Nanobody variants against a Cyclobacteriaceae plasmid stabilization system protein

An arginine projects from a helix among exposed hydrophobic side chains on the target, a plasmid stabilization system protein from Cyclobacteriaceae. The binder is a nanobody modelled over this patch. All structures here, and all calls on whether binding rises, falls or holds, are computed rather than measured.

Target sequence: MIFKVKFLPASKGDIDEIFSWYEKQNKIAAKKFLIGLRSKLKYIQKHPLHCQVVYKGIRSILIDKFPYQIHFLVEEDTSLIIVFSITHTSRDPEVWKKRLK

Starting nanobody: EVQLVESGGGLVKPGGSLRLSCAASGRSISPYDLAWFRQAPGKEREFVSAIDFLGSTQYADSVKGRFTISRDNAKNSLYLQMNSLRAEDTAVYYCAAGPLIITPGGPPDEAYWGQGTLVTVSS

Modelled complex:
């Protein structure tokens, strides 16, 4: 069973900001970040409930080799993953918690 | 947010060629997968071709060998070179952009979409 991924608009913005930041520093690192991100998104599509719940049903997983984590919600009835944020591991959790409405 | 505008559609005879363009604005398309879809009158929208953020391409069987997808991240643009056109290629062509377009169950809901450009292949 493979879940469908949806991104909140803010989480698409997170990708753009992180990619822009790395691209200015090192274009190879920017591409590796995107590869790592996609690898983890594919993992959670296949194994959505393997990641620990960290806050009000929101789950988290770290992107390998990068200090960024994906926060997401799983809707089992509709086979849907909703990505809330992709944020630096040192970032104030309130940044993504506010996206819950 | 990304806005997409297709151009290059028109009337062409069977066996002819056309080059479609899709110009993106708002944000860079570099981190995104890009795709072309088409919709003929009275039919559902169908996949034509895609190119991922690394440049890897996919084609629907009906267009393999005739169509070539490409991207130019510096110009923030997507292209579709269409050769050996047939009447069955007549459709409105849409470009799409997003983080995971190429996956199974692929993502109309997730993608940014253009307004479409009409391609008519007729004698």
């Amino acid at each position: 069973m493979i879940f469908k991924v949806k991104f909140l608009p803010a989480s698409k913005g997170d990708i753009d900001e992180i990619f822009s930041w790395y691209e200015k520093q090192n274009k190879i690192a920017a591409k590796k970040f995107l590869i790592g991100l996609r690898s983890k998104l594919k993992y959670i599509q296949k194994h959505p409930l393997h990641c620990q719940v960290v806050y009000k049903g929101i789950r988290s997983i770290l992107i390998d080799k990068f200090p960024y984590q994906i926060h997401f919600l799983v809707e089992e009835d509709t086979s849907l993953i909703i990505v809330f944020s992709i944020t630096h591991t040192s970032r104030d959790p309130e940044v993504w918690k506010k996206r819950l409405k | 947010e990304v806005q997409l505008v297709e151009s290059g559609g028109g009337l062409v005879k069977p066996g002819g060629s056309l080059r479609l363009s899709c110009a993106a604005s708002g944000r860079s398309i570099s981190p995104y997968d890009l795709a072309w879809f088409r919709q003929a009158p009275g039919k559902e929208r169908e996949f034509v071709s895609a190119i991922d953020f690394l440049g890897s391409t996919q084609y629907a069987d009906s267009v393999k060998g005739r169509f070539t997808i490409s991207r130019d991240n510096a110009k923030n643009s997507l292209y579709l070179q269409m050769n050996s056109l047939r009447a069955e290629d007549t459709a409105v062509y849409y470009c799409a952009a997003g983080p995971l377009i190429i996956t199974p169950g692929g993502p109309p809901d997730e993608a940014y979409w253009g307004q479409g450009t009409l391609v008519t292949v007729s004698s």

Numbering is sequential along each chain and follows no antibody scheme. The arginine is target R38, and the site spans helical residues from K12 to Q45 and a strand from K4 to F7. Every swap is in the binder. Each mutant is built on and compared with the reference, the best design so far.

Mutant 1. Y32R replaces a CDR1 tyrosine that hydrogen-bonds to target D16, and E110F replaces a CDR3 glutamate touching target F7 and K12. Against the reference, this mutant loses on predicted affinity. It has no reliable modelled pose, so the loss cannot be traced to a contact or to either swap.

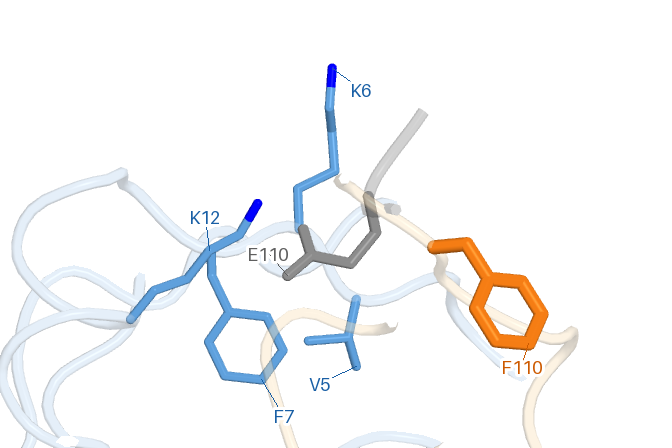
E110F, laid onto the earlier design's pose near target V5, K6, F7 and K12, with the old side chain gray, the new one orange and target residues blue. Dashes in these pictures mark polar contacts in a single prediction; the discussion ignores those that don't recur across predictions.

Mutant 2. F53W enlarges a CDR2 ring lying against target L34, I35 and R38. The mutant is predicted to bind worse. Its placement is uncertain, but the indole may be too bulky for this helical surface.

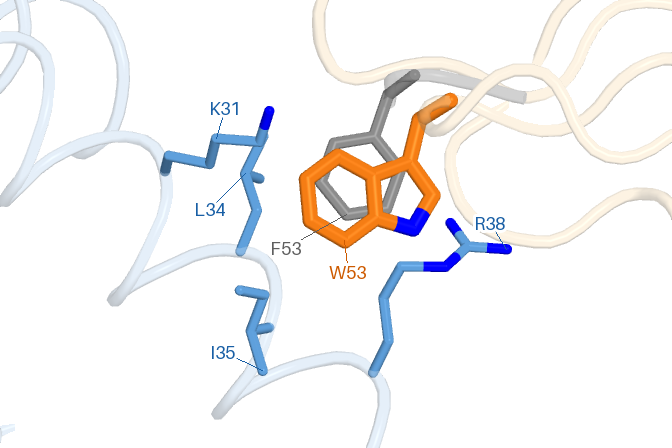
F53W with target K31, L34, I35 and R38.

Mutant 3. L100E puts a carboxylate in place of a CDR3 leucine nestled among target V5, F7, R38 and L41. Following the swap, the complex shows impaired computed binding. No dependable pose emerges, though burying a charge in a largely nonpolar groove is a likely cost.

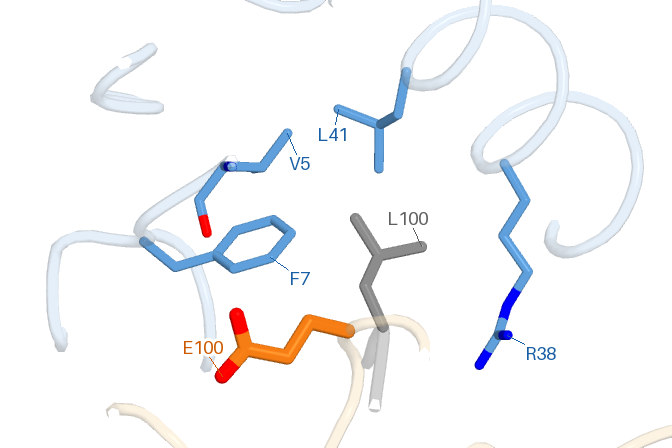
L100E with target V5, F7, R38 and L41.

Mutant 4. I101E changes a CDR3 isoleucine that has no consistent target contact. Predicted binding moves upward, and I101E enters the reference. E101 forms a salt bridge with target K42. This pairing probably outweighs the packing lost elsewhere, including that of binder P99 against target I15 and binder L100 against target R38.

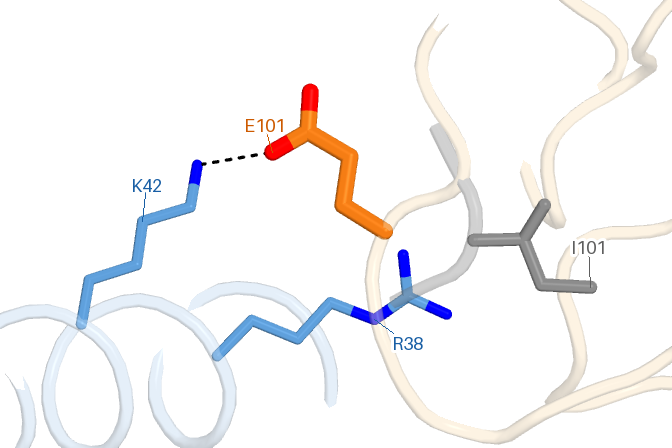
I101E with target R38 and K42, the old binder laid onto the new pose.

Mutant 5. D33Q neutralizes the CDR1 aspartate paired with target R38, while L100V shortens the leucine resting on target F7. With both, the binder is expected to hold the target far less firmly. The pose is unresolved; losing the salt bridge is a plausible cause, but the smaller valine may contribute.

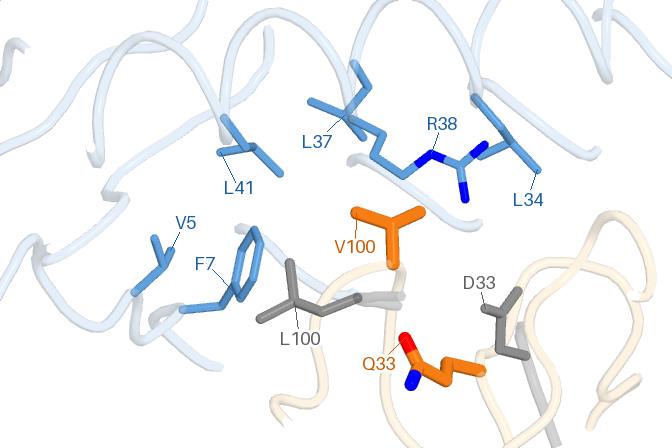
L100V and D33Q with target V5, F7, L34, L37, R38 and L41.

Mutant 6. P99W and L100E alter neighboring CDR3 residues that both touch target F7. This mutant loses to the reference on predicted affinity. W99 spreads across target F7, K12 and I15, whereas E100 only grazes V5, F7 and R38. The result fits the cost of L100E alone and leaves the effect of tryptophan open.

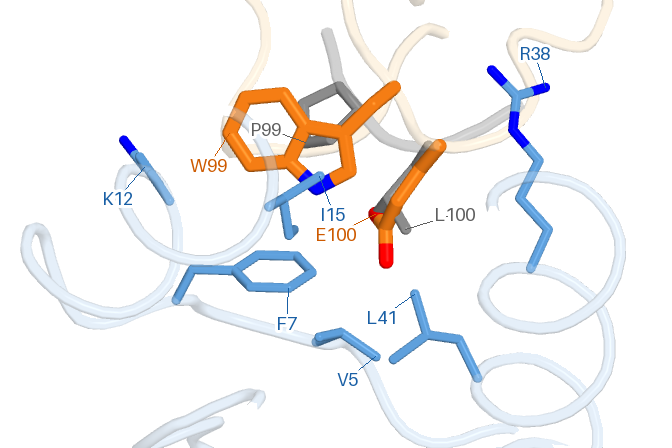
P99W and L100E with target V5, F7, K12, I15, R38 and L41.

Mutant 7. P99L replaces the proline that touches target F7 and makes a backbone hydrogen bond to R38. The mutant is predicted to bind better and becomes the reference, with I101E retained. L99 keeps that bond and settles against target K12 and I15, probably covering nonpolar surface that the proline reaches poorly. Binder R27 also gains contacts with target P9 and K12, although binder E110 loses its salt bridge to K12.

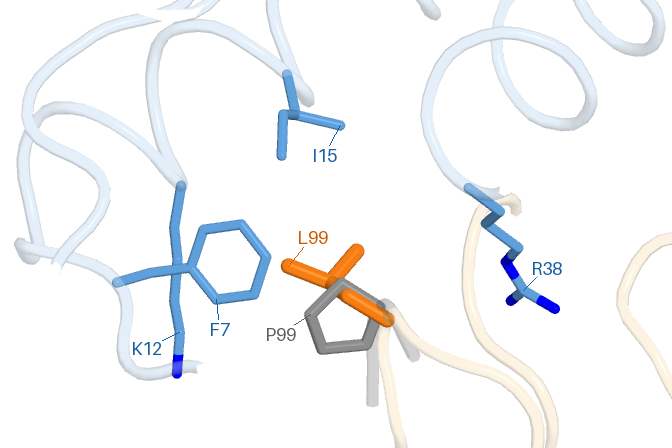
P99L with target F7, K12, I15 and R38.

Mutant 8. D33R reverses the charge of the aspartate bridged to target R38. Following this swap, modelled binding is severely impaired. R33 finds no lasting partner on the target, and repulsion from R38 is a likely reason. Binder D52 pairs with R38 instead, apparently without making up the loss.

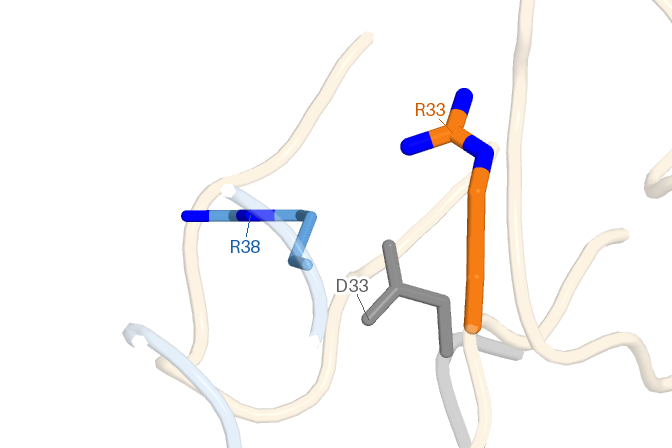
D33R with target R38.

Mutant 9. L99W enlarges the leucine against target K12 and I15, and D109Q neutralizes a CDR3 aspartate salt-bridged to target K4. Computed binding moves sharply downward. W99 merely brushes target R38, and Q109 hydrogen-bonds to the backbone of target V5. Lost packing and the lost charge pair could both matter.

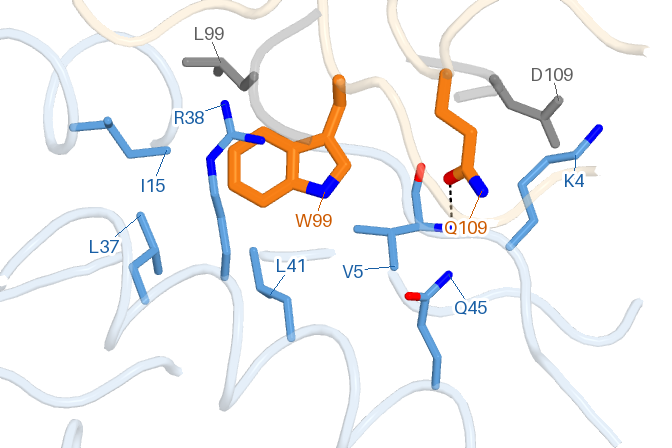
L99W and D109Q with target K4, V5, I15, L37, R38, L41 and Q45.

Mutant 10. L99W now comes with D109Y, again replacing the leucine on target K12 and I15 and the aspartate on K4. The binder is predicted to hold the target much less firmly. W99 meets target F7 and I15 but lacks the backbone bond to R38, while Y109 lies along K4 and K6 without a salt bridge. The new packing seems a poor trade for those polar links, though neither swap is isolated.

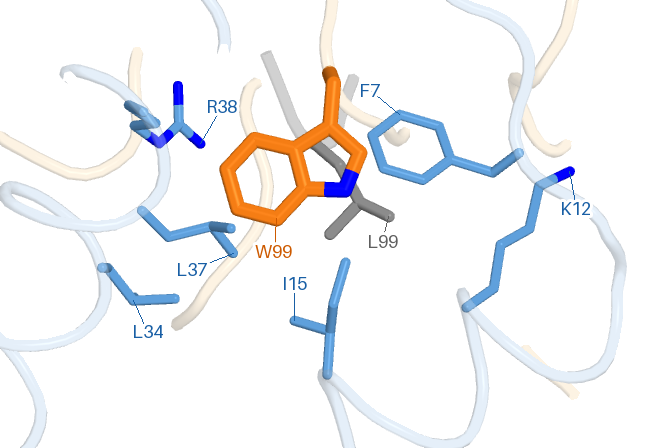
L99W with target F7, K12, I15, L34, L37 and R38.

Mutant 11. P31I replaces a CDR1 proline on target F19, and L99Q puts a polar side chain in place of the leucine on K12 and I15. Against the reference, the pair loses on computed affinity. I31 touches target I15, F19 and L34, and Q99 keeps I15 while hydrogen-bonding to D16. These contacts do not readily explain the loss.

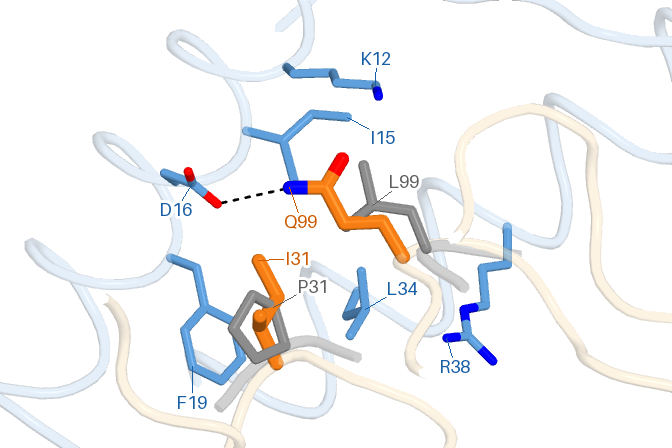
L99Q and P31I with target K12, I15, D16, F19, L34 and R38.

Mutant 12. G98N changes a CDR3 glycine that skims target R38, and L100Y replaces the leucine among target V5, F7 and L41. The mutant is predicted to bind better, and both swaps join the reference. Y100 keeps the leucine's partners, adds target R38 and Q45, and hydrogen-bonds to Q45, while N98 remains marginal. Tyrosine plausibly fills the groove and satisfies its polar rim, but N98 could also influence the loop.

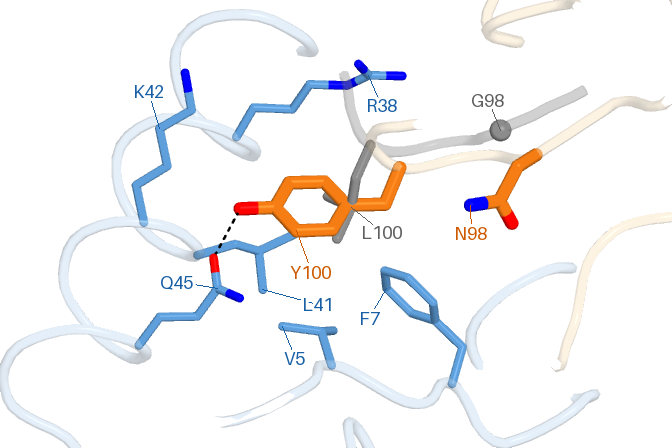
L100Y and G98N with target V5, F7, R38, L41, K42 and Q45.

Mutant 13. D33L trades the aspartate paired with target R38 for a nonpolar side chain of similar shape. The complex shows greatly impaired predicted binding. L33 still rests against R38, suggesting that contact without the charge is insufficient. The bridge from binder E101 to target K42 also disappears.

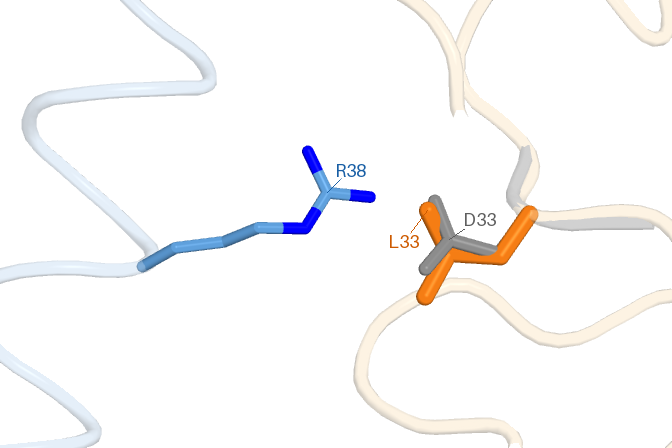
D33L with target R38.

Mutant 14. R27K replaces a CDR1 arginine salt-bridged to target D16. Modelled binding stays about level, and the reference keeps R27. K27 makes the same contacts, so either positive side chain appears to serve.

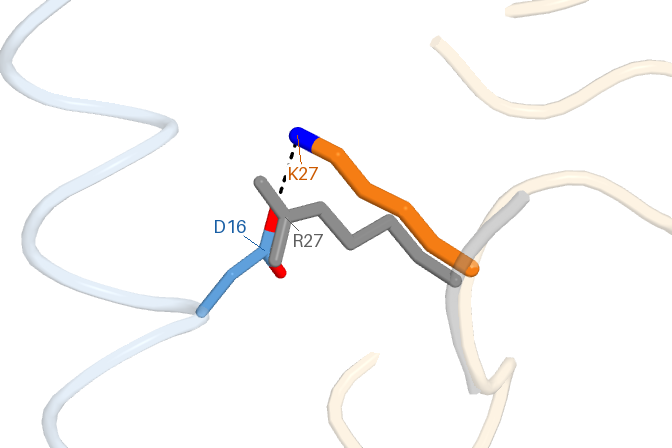
R27K with target D16.

Mutant 15. P31L replaces the proline lying against target F19 and L34. With it, the binder is expected to hold the target far less firmly. L31 keeps both partners and adds a backbone hydrogen bond to R38, but binder Y32, F53 and Y100 lose contacts with target D16, K31 and F7, respectively. Proline may set a loop shape that the wider interface depends on.

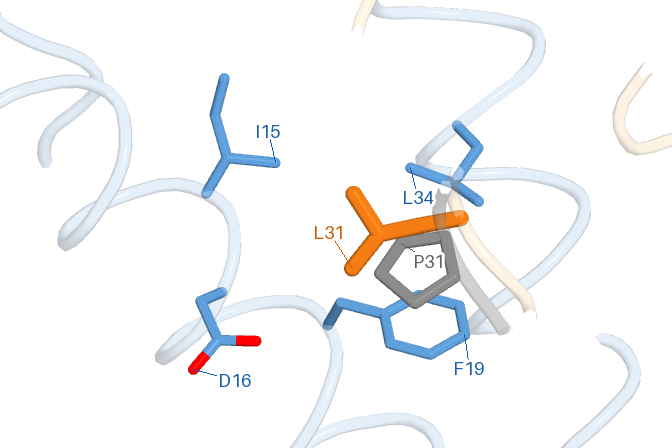
P31L with target I15, D16, F19 and L34.

Mutant 16. N98S shortens the asparagine at the edge of target R38, and Y100E replaces the tyrosine spanning target V5, F7, R38, L41 and Q45. This mutant loses on predicted affinity. S98 stays peripheral, and E100 retains only V5. A poorly filled groove is the likely cause, in line with the earlier glutamates here, though N98S may share in it.

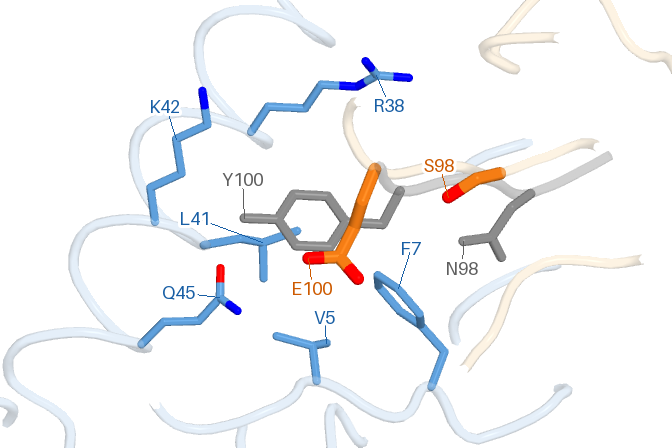
Y100E and N98S with target V5, F7, R38, L41, K42 and Q45.

Mutant 17. E101D shortens the glutamate paired with target K42, and Y112Q replaces a CDR3 tyrosine in faint contact with target K12. The mutant is computed to bind worse. D101 loses the salt bridge and only grazes R38, while Q112 has no consistent partner. Aspartate may be too short to reach K42, but the two swaps are not separated.

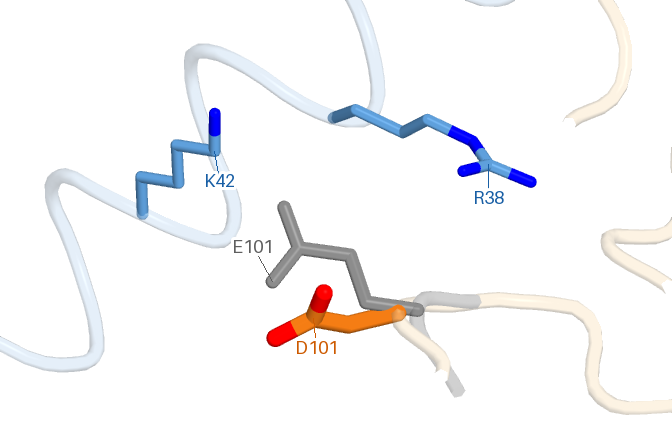
E101D with target R38 and K42.

Mutant 18. F53A removes the ring covering target K31, L34, I35 and R38. Following the swap, predicted binding is severely impaired. A53 scarcely reaches L34 and R38, which probably leaves the hydrophobic face of this helix uncovered.

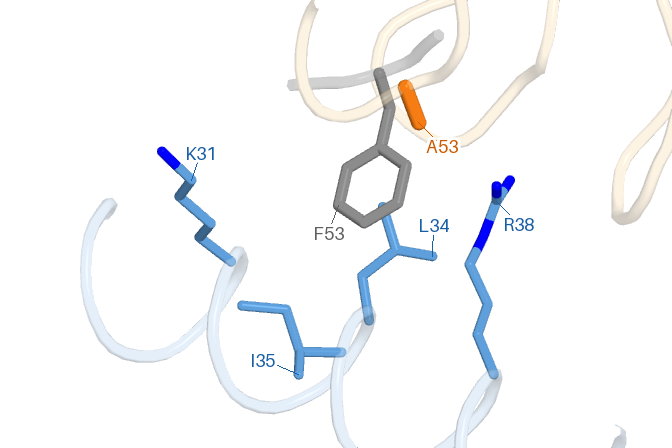
F53A with target K31, L34, I35 and R38.

The best design overall is mutant 12, which carries G98N, P99L, L100Y and I101E. Its predicted binding is far better than that of the starting nanobody, and its interface is modelled with confidence.

Final nanobody: EVQLVESGGGLVKPGGSLRLSCAASGRSISPYDLAWFRQAPGKEREFVSAIDFLGSTQYADSVKGRFTISRDNAKNSLYLQMNSLRAEDTAVYYCAANLYEITPGGPPDEAYWGQGTLVTVSS

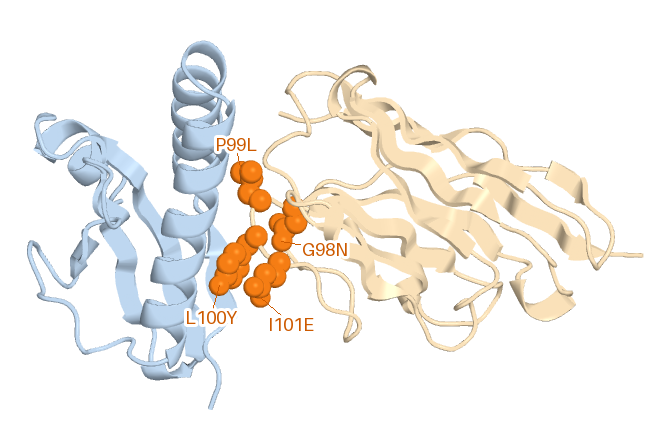
The whole final complex, with the target pale blue, the binder pale orange and side chains that differ from the start as orange spheres.

The predictions favor a binder that pairs target R38 with an acid and covers the nonpolar surface around it. In CDR1 and CDR2, that means aspartate at 33, proline at 31 against target F19 and L34, and phenylalanine at 53 over L34 and I35. In CDR3, they favor leucine at 99 against target K12 and I15, and tyrosine at 100, tested together with N98, in the groove between strand and helix. Around the rim they favor complementary charges: glutamate at 101 for target K42, arginine or lysine at 27 for target D16, and probably aspartate at 109 for target K4.

The swaps to avoid, by the same predictions, are a neutral or positive residue at 33, leucine at 31, alanine or tryptophan at 53, and glutamate at 100. Tryptophan at 99 and aspartate at 101 also look unpromising, although each appears only alongside another swap.